# Replacements in a minibinder against a pyridoxamine 5'-phosphate oxidase domain protein

The starting design is an 88-residue minibinder that rests its second and third helices against the target, a bacterial pyridoxamine 5'-phosphate oxidase N-terminal domain-containing protein. All structures and binding effects here are computed rather than measured.

Target: MDDTLQKLIHELLQQQNLGVLATSAAGHPYTTLVGFAATADMKQLLFATHRATRKYANLSVDQRVSLLIDNRSNRAEDFRIAAALTAFGTAREVPAEEQDGMRAIFFAKHPMLKEFVSSPGCALCRISVQRYSLVRRFQDVMELVLDGPDPCP

Starting design: SELERERAALLARLDEMLAEGEDLLRRADAGEPGAKARAGQVFFMMASQIRRMQKKDPDSPVLKERLAETKKYFKVAGAEFAKVIFAH

A model of the two together, with the target as the first chain:
């Protein structure tokens, strides 16, 4: 795998804080804004949500998700260094035995959200990332595959 | 040094973001719907950027001061922003 591509994706995951999460149930897509944090190996993306939300309910029907992350907030440089990253994978609530470690990762990135995520009605979820697709400078799509063949290239 | 250049660029960006957040707070006080949540988002993003820079420059007094200021603003608007990312 291209070491340069891994560096670009890693940097984008570290620098960006919010992404658009797509969930679905029975073929009906639903998109929402989430705060996210990546694990150091980039294999998991963490996000939090209240359990009484459409996105959380959708995960019980269909665990397949995508998360769109971009850097268009840098106004002067958007047309030369702009990048859009899509992570594809499956999402579930973080298992009880992994909660402390994953919460530490999420709160290291988002300490100001700790109060909100610590409430009993809020779930910390993880995306097990199968593939990243990176579009840079409006030109090439580059993909980083983390788990076996993807039936949807 | 490169660290000093990165810190200076961040501080300039933070000044722009703060002005935007303060304008949104004034618009929220004037009754503009959604403005308070948008201000909270700005302050959330500011805090995140400062803390990322602090990992590279942990003893900077100016970053500590800017973070404390940003946290004060987030205390005003953060609950409305949290609704956007957690309750939908």
């Amino acid at each position: 795998m291209d070491d340069t591509l891994q560096k670009l994706i890693h940097e984008l995951l570290q620098q960006q804080n919010l992404g658009v999460l797509a969930t679905s149930a029975a073929g009906h897509p639903y998109t929402t804004l989430v705060g996210f944090a990546a694990t150091a190996d980039m294999k998991q993306l963490l996000f939090a949500t209240h359990r009484a939300t459409r996105k959380y309910a959708n995960l019980s029907v269909d665990q397949r998700v995508s998360l769109l992350i971009d850097n268009r907030s840098n106004r002067a440089e958007d047309f030369r260094i702009a990048a859009a990253l899509t992570a594809f994978g499956t999402a579930r609530e973080v298992p009880a035995e992994e909660q402390d470690g994953m919460r530490a990762i999420f709160f290291a990135k988002h300490p100001m959200l700790k109060e909100f995520v610590s409430s009993p009605g809020c779930a910390l979820c993880r995306i097990s990332v199968q593939r990243y697709s990176l579009v840079r400078r409006f030109q090439d799509v580059m993909e980083l595959v983390l788990d076996g063949p993807d039936p949807c290239p | 040094s490169e660290l000093e250049r990165e810190r200076a660029a961040l501080l300039a960006r933070l000044d722009e973001m703060l002005a935007e957040g303060e304008d949104l707070l004034r618009r929220a006080d004037a009754g503009e719907p959604g403005a308070k949540a948008r201000a909270g988002q700005v302050f959330f993003m500011m805090a995140s950027q400062i803390r990322r820079m602090q990992k590279k420059d942990p003893d900077s007094p100016v970053l500590k001061e800017r973070l404390a200021e940003t946290k004060k603003y987030f205390k005003v608007a953060g609950a409305e922003f949290a609704k956007v990312i957690f309750a939908h």

On binder helix 2, F44 lies against target N17, L18, H110 and L113. Helix 3 covers target M112 and F116, and its F86 forms a backbone hydrogen bond with target H50. Each variant is made from, and compared with, the best design so far.

## F to L at position 74

Predicted affinity for this variant drops sharply. In helix 3, F74 lies against target M112 and F116, and the smaller leucine may be unable to bridge them. The variant cannot be placed reliably on the target, so that reason is tentative. F74 stays.

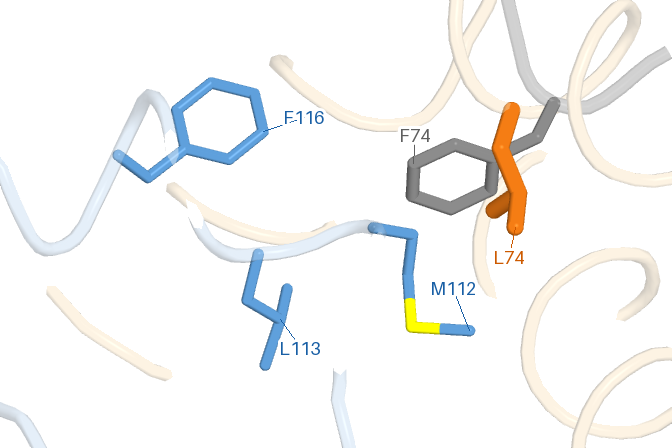
F to L at position 74, with the old side chain gray, the new one orange, and target M112, L113 and F116 blue. Throughout, dashed lines are the polar contacts of just the one model drawn; the text counts only contacts that most of the models share.

## A to V at position 87

This replacement leaves the predicted interaction about where it was. In the binder's terminal loop, alanine only grazes target H50 and T53. Valine settles against H50, but binder F86 loses its packing there, so the changes may cancel. A87 stays.

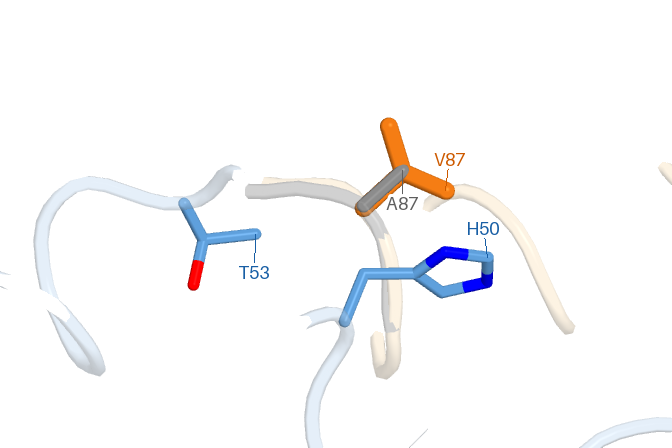
A to V at position 87, beside target H50 and T53.

## A to P at position 79

When proline is modeled here, the complex is stabilized, and P79 is carried forward. Alanine touches target F116, while proline has no consistent contact in this model, so the contacts do not explain the gain. Proline's restricted backbone might favor a useful shape in helix 3.

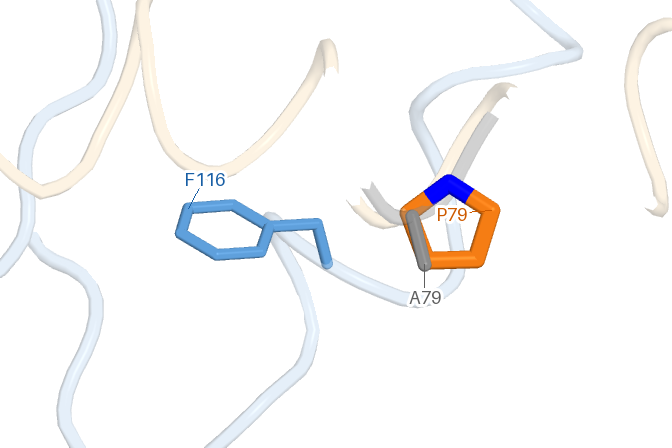
A to P at position 79, beside target F116.

## R to Q at position 51

Introduce glutamine at this helix 2 site and predicted binding hardly shifts. Both side chains rest on target P111. Arginine also hydrogen-bonds to the backbone of target K109, but losing that bond appears to cost little overall. R51 stays.

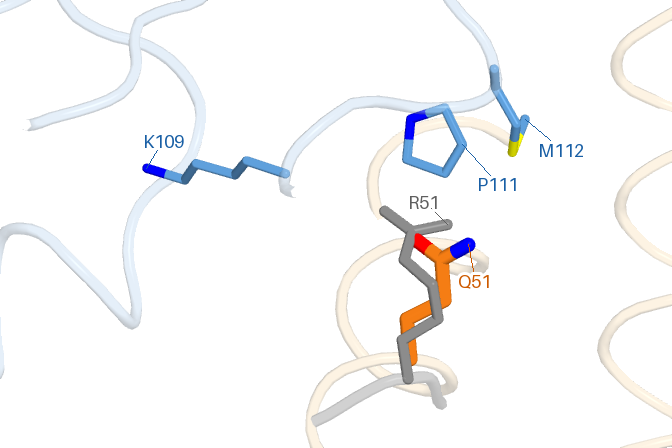
R to Q at position 51, with target K109, P111 and M112.

## H to T at position 88

Predicted affinity for the threonine variant stays about the same. The binder's last residue hydrogen-bonds to target Y30 through its own backbone in both cases, which probably makes the side chain a minor factor. H88 is retained.

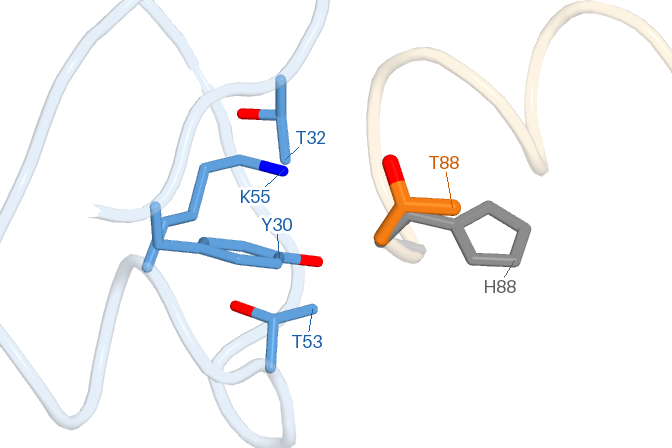
H to T at position 88, with target Y30, T32, T53 and K55.

## R to K at position 13 and F to P at position 86

The thing to know about this pair is that it greatly weakens the predicted interaction. No reliable bound arrangement emerges, and neither replacement is kept. R13 in helix 1 has no lasting target contact, whereas F86 sits among target A48, L113, F116 and V117 and bonds to the H50 backbone. Proline lacks an amide hydrogen and can distort a helix, making it the likelier cause, though it is not tested alone.

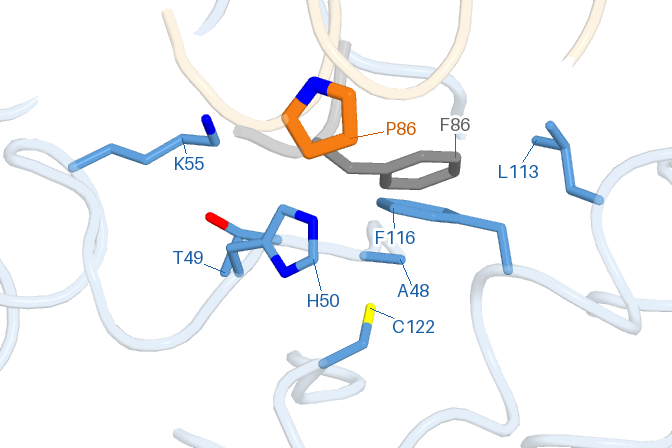
F to P at position 86, with target A48, H50, L113 and F116.

## K to I at position 71

With isoleucine modeled at this helix 3 site, the complex is destabilized. Lysine's long chain lies along target M112, which the shorter, branched isoleucine scarcely reaches. Binder F44 picks up contact with M112, apparently without making up the loss. K71 stays.

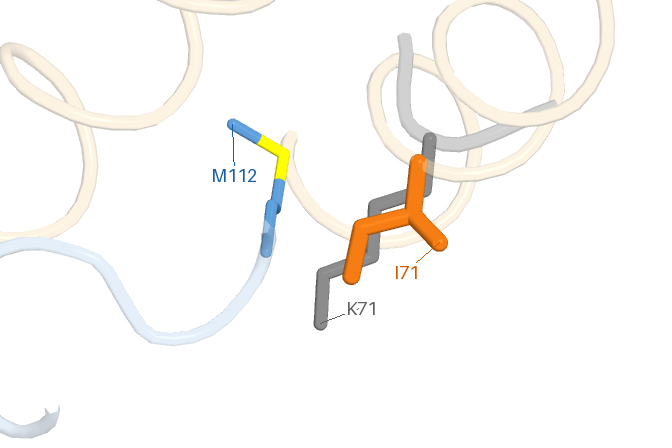
K to I at position 71, beside target M112.

## A to L at position 82 and I to L at position 85

Introduce both leucines into helix 3 and predicted binding declines. Position 82 still meets target F116, and position 85 adds target V34 to its contacts with L33 and L113. On helix 2, however, F44 loses its packing with target N17, and binder S48 loses a hydrogen bond to the same residue. The new shapes may shift the binder, but neither can be blamed alone. Both are dropped.

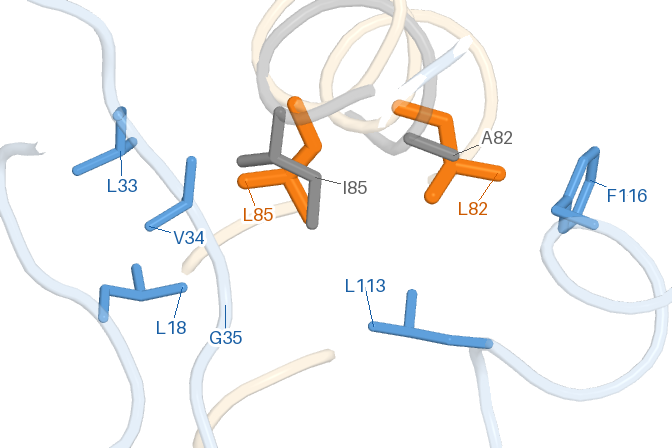
A to L at position 82 and I to L at position 85, with target L33, V34, L113 and F116.

## K to R at position 71

Predicted affinity for the arginine variant is essentially unchanged. Like lysine, it lies along target M112. Set beside the isoleucine result, this suggests that reach and flexibility matter here. K71 stays.

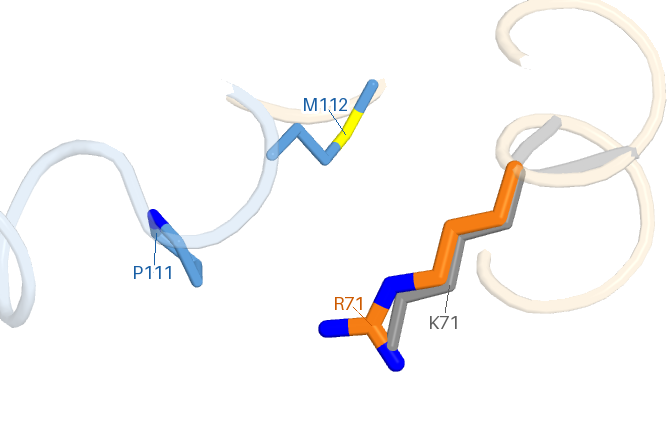
K to R at position 71, with target P111 and M112.

## L to W at position 67 and F to T at position 86

Together these replacements strengthen the predicted interaction, and both enter the best design so far. In helix 3, L67 has no regular partner, but tryptophan reaches target P111 and M112. Threonine keeps the backbone bond to target H50 while giving up phenylalanine's hydrophobic packing. Binder I85 also gains target V34, and binder R51 loosens from P111. The broad tryptophan ring plausibly outweighs the losses, although the pair does not separate the effects.

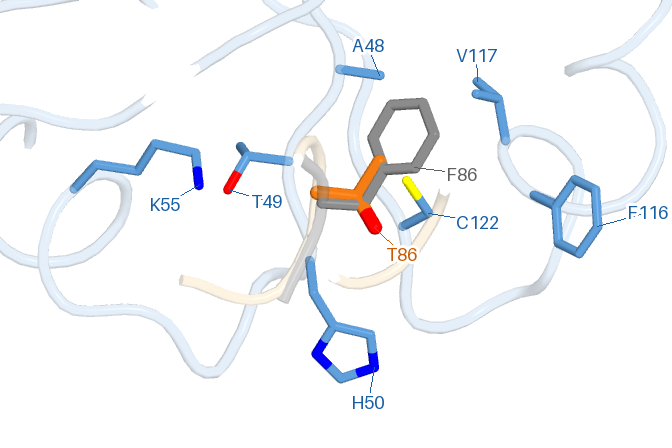
F to T at position 86, with target A48, H50, F116 and V117.

## P to I at position 79

When isoleucine is modeled here, the complex is strongly destabilized. In the best design so far, P79 now touches target F116, while the variant has no dependable placement from which to read contacts. A bulky, beta-branched residue may fit this spot less well than alanine or proline. P79 stays.

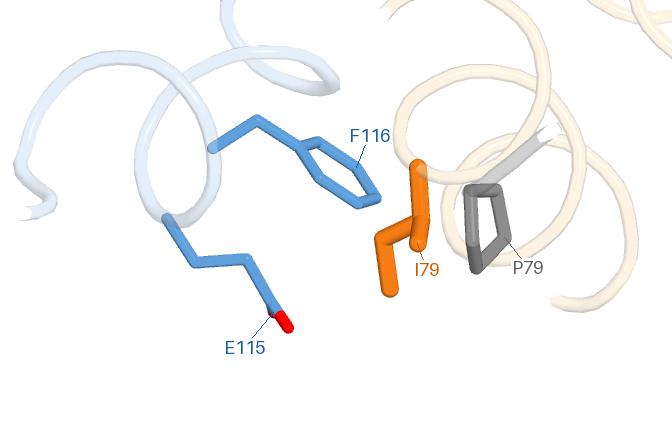
P to I at position 79, laid onto the earlier design's pose, with target E115 and F116.

## Q to F at position 41 and V to M at position 84

Introduce this pair and there is no clear shift in predicted binding. In helix 2, phenylalanine makes fuller contact with target L18 than glutamine does. In helix 3, methionine only brushes target L33, as valine does. The extra packing brings no evident net gain, and neither is kept.

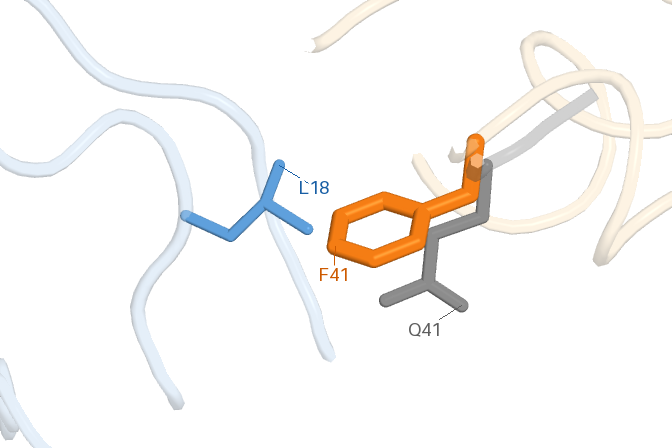
Q to F at position 41, beside target L18.

## R to N at position 51

Predicted affinity for the asparagine variant rises sharply, and N51 is carried forward. By now arginine only skims target A108 and P111. Asparagine hydrogen-bonds to the backbones of target A108 and K109 and rests on P111, while binder F74 regains target F116. Helix ends expose carbonyl groups, and this short amide seems well sized to meet them. The longer glutamine, tried in an earlier background, makes neither bond.

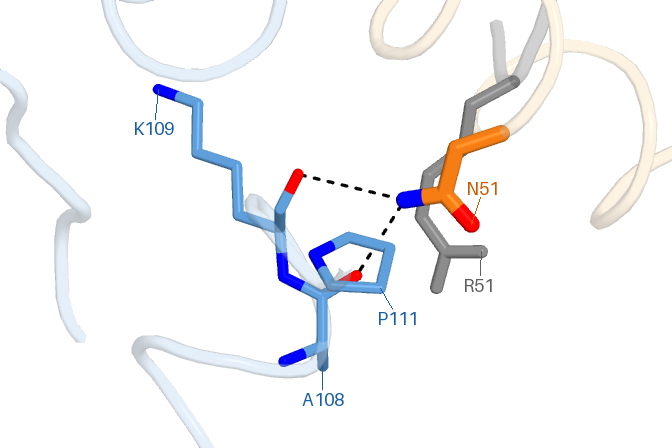
R to N at position 51, with target A108, K109 and P111.

## Q to R at position 41 and T to F at position 86

The main point about this pair is that it strengthens the predicted interaction, so both are kept. Arginine lies against target L18, which glutamine hardly meets. Threonine's only packing partner is target A48, whereas phenylalanine also covers target H50, L113, F116 and V117. The backbone bond to H50 survives, though one to target K55 is lost. Refilling this largely hydrophobic pocket probably helps, but R41 may share the credit.

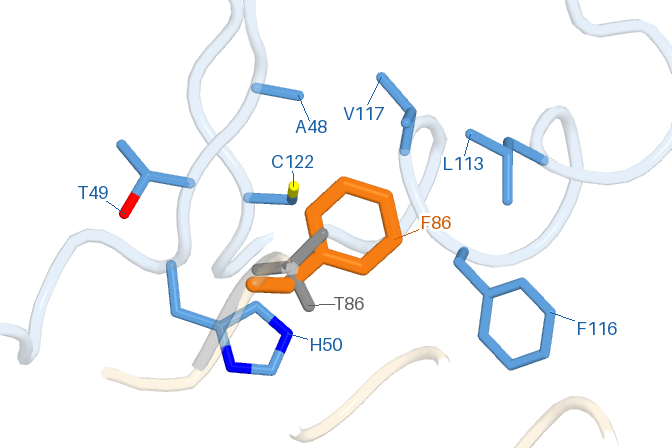
T to F at position 86, with target A48, H50, L113, F116 and V117.

## N to W at position 51

Modeling tryptophan here destabilizes the complex. It keeps the contact with target P111 and the hydrogen bond to the A108 backbone, but loses the bond to K109. Its ring has a single NH, which likely cannot stand in for asparagine's NH2 group. N51 stays.

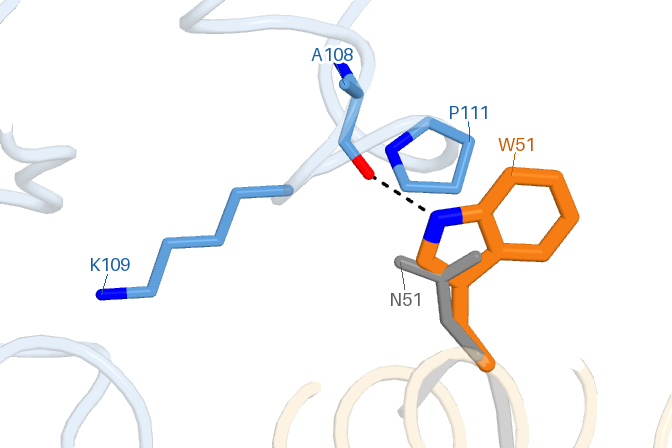
N to W at position 51, with target A108, K109 and P111.

## A to L at position 82 and V to A at position 84

Introduce these two and what you get is a steep decline in predicted binding. Leucine reaches target L113 as well as F116, and alanine loses valine's faint touch on target L33. Binder F74 and P79 come away from F116, and binder I85 from L113, although binder M45 and S48 gain target L18 and N17, respectively. Both variants containing L82 fare worse, which suggests crowding, but neither isolates it. The pair is dropped.

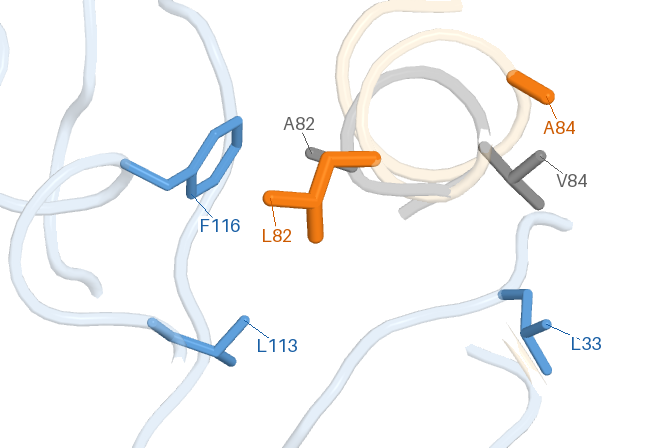
A to L at position 82 and V to A at position 84, with target L33, L113 and F116.

## W to Y at position 67 and K to M at position 71

Predicted affinity for this variant holds roughly level. Tyrosine meets target P111 and M112 more lightly than tryptophan, while methionine preserves lysine's contact with M112, consistent with a preference for long, flexible chains. Binder F44 gains M112 as binder A47 loses it. Neither replacement is kept.

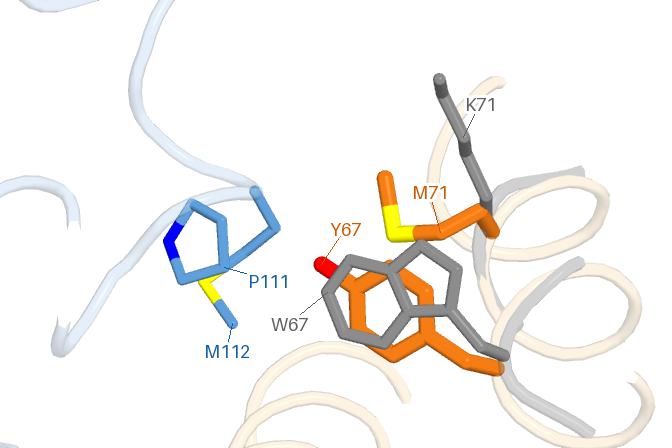
W to Y at position 67 and K to M at position 71, with target P111 and M112.

## The resulting design

The best design overall carries Q to R at position 41, R to N at position 51, L to W at position 67 and A to P at position 79. It is predicted to bind far better than the start, with a confidently modeled interface.

Final design: SELERERAALLARLDEMLAEGEDLLRRADAGEPGAKARAGRVFFMMASQINRMQKKDPDSPVLKERWAETKKYFKVAGPEFAKVIFAH

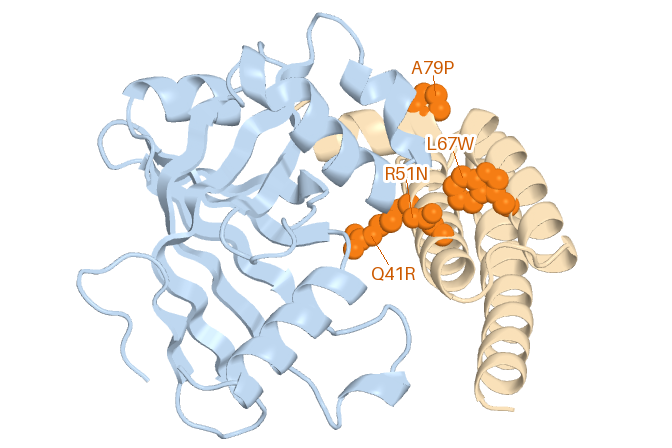
The whole final complex, with the target pale blue, the binder pale orange and side chains that differ from the start as orange spheres.

## What this target wants from a binder

The predictions favor broad hydrophobic cover of target L18, P111, M112, L113 and F116. Binder aromatics F44, W67, F74, F81 and F86 supply much of it, helped by I85 and R41, although F44 and F81 are never varied. Beside this patch, the models favor asparagine at binder position 51, bonding to the backbones of target A108 and K109.

Along helix 3, they favor a long, flexible side chain at 71, proline at 79 and probably a small residue at 82. Position 86 does well with a backbone free to bond to target H50, and threonine is tolerated there alongside W67. The replacements tried at 87 and 88 matter little.

The predictions argue against leucine at 74, isoleucine at 71 or 79, and tryptophan in place of N51. On the evidence of paired replacements only, they also disfavor leucine at 82 and proline at 86.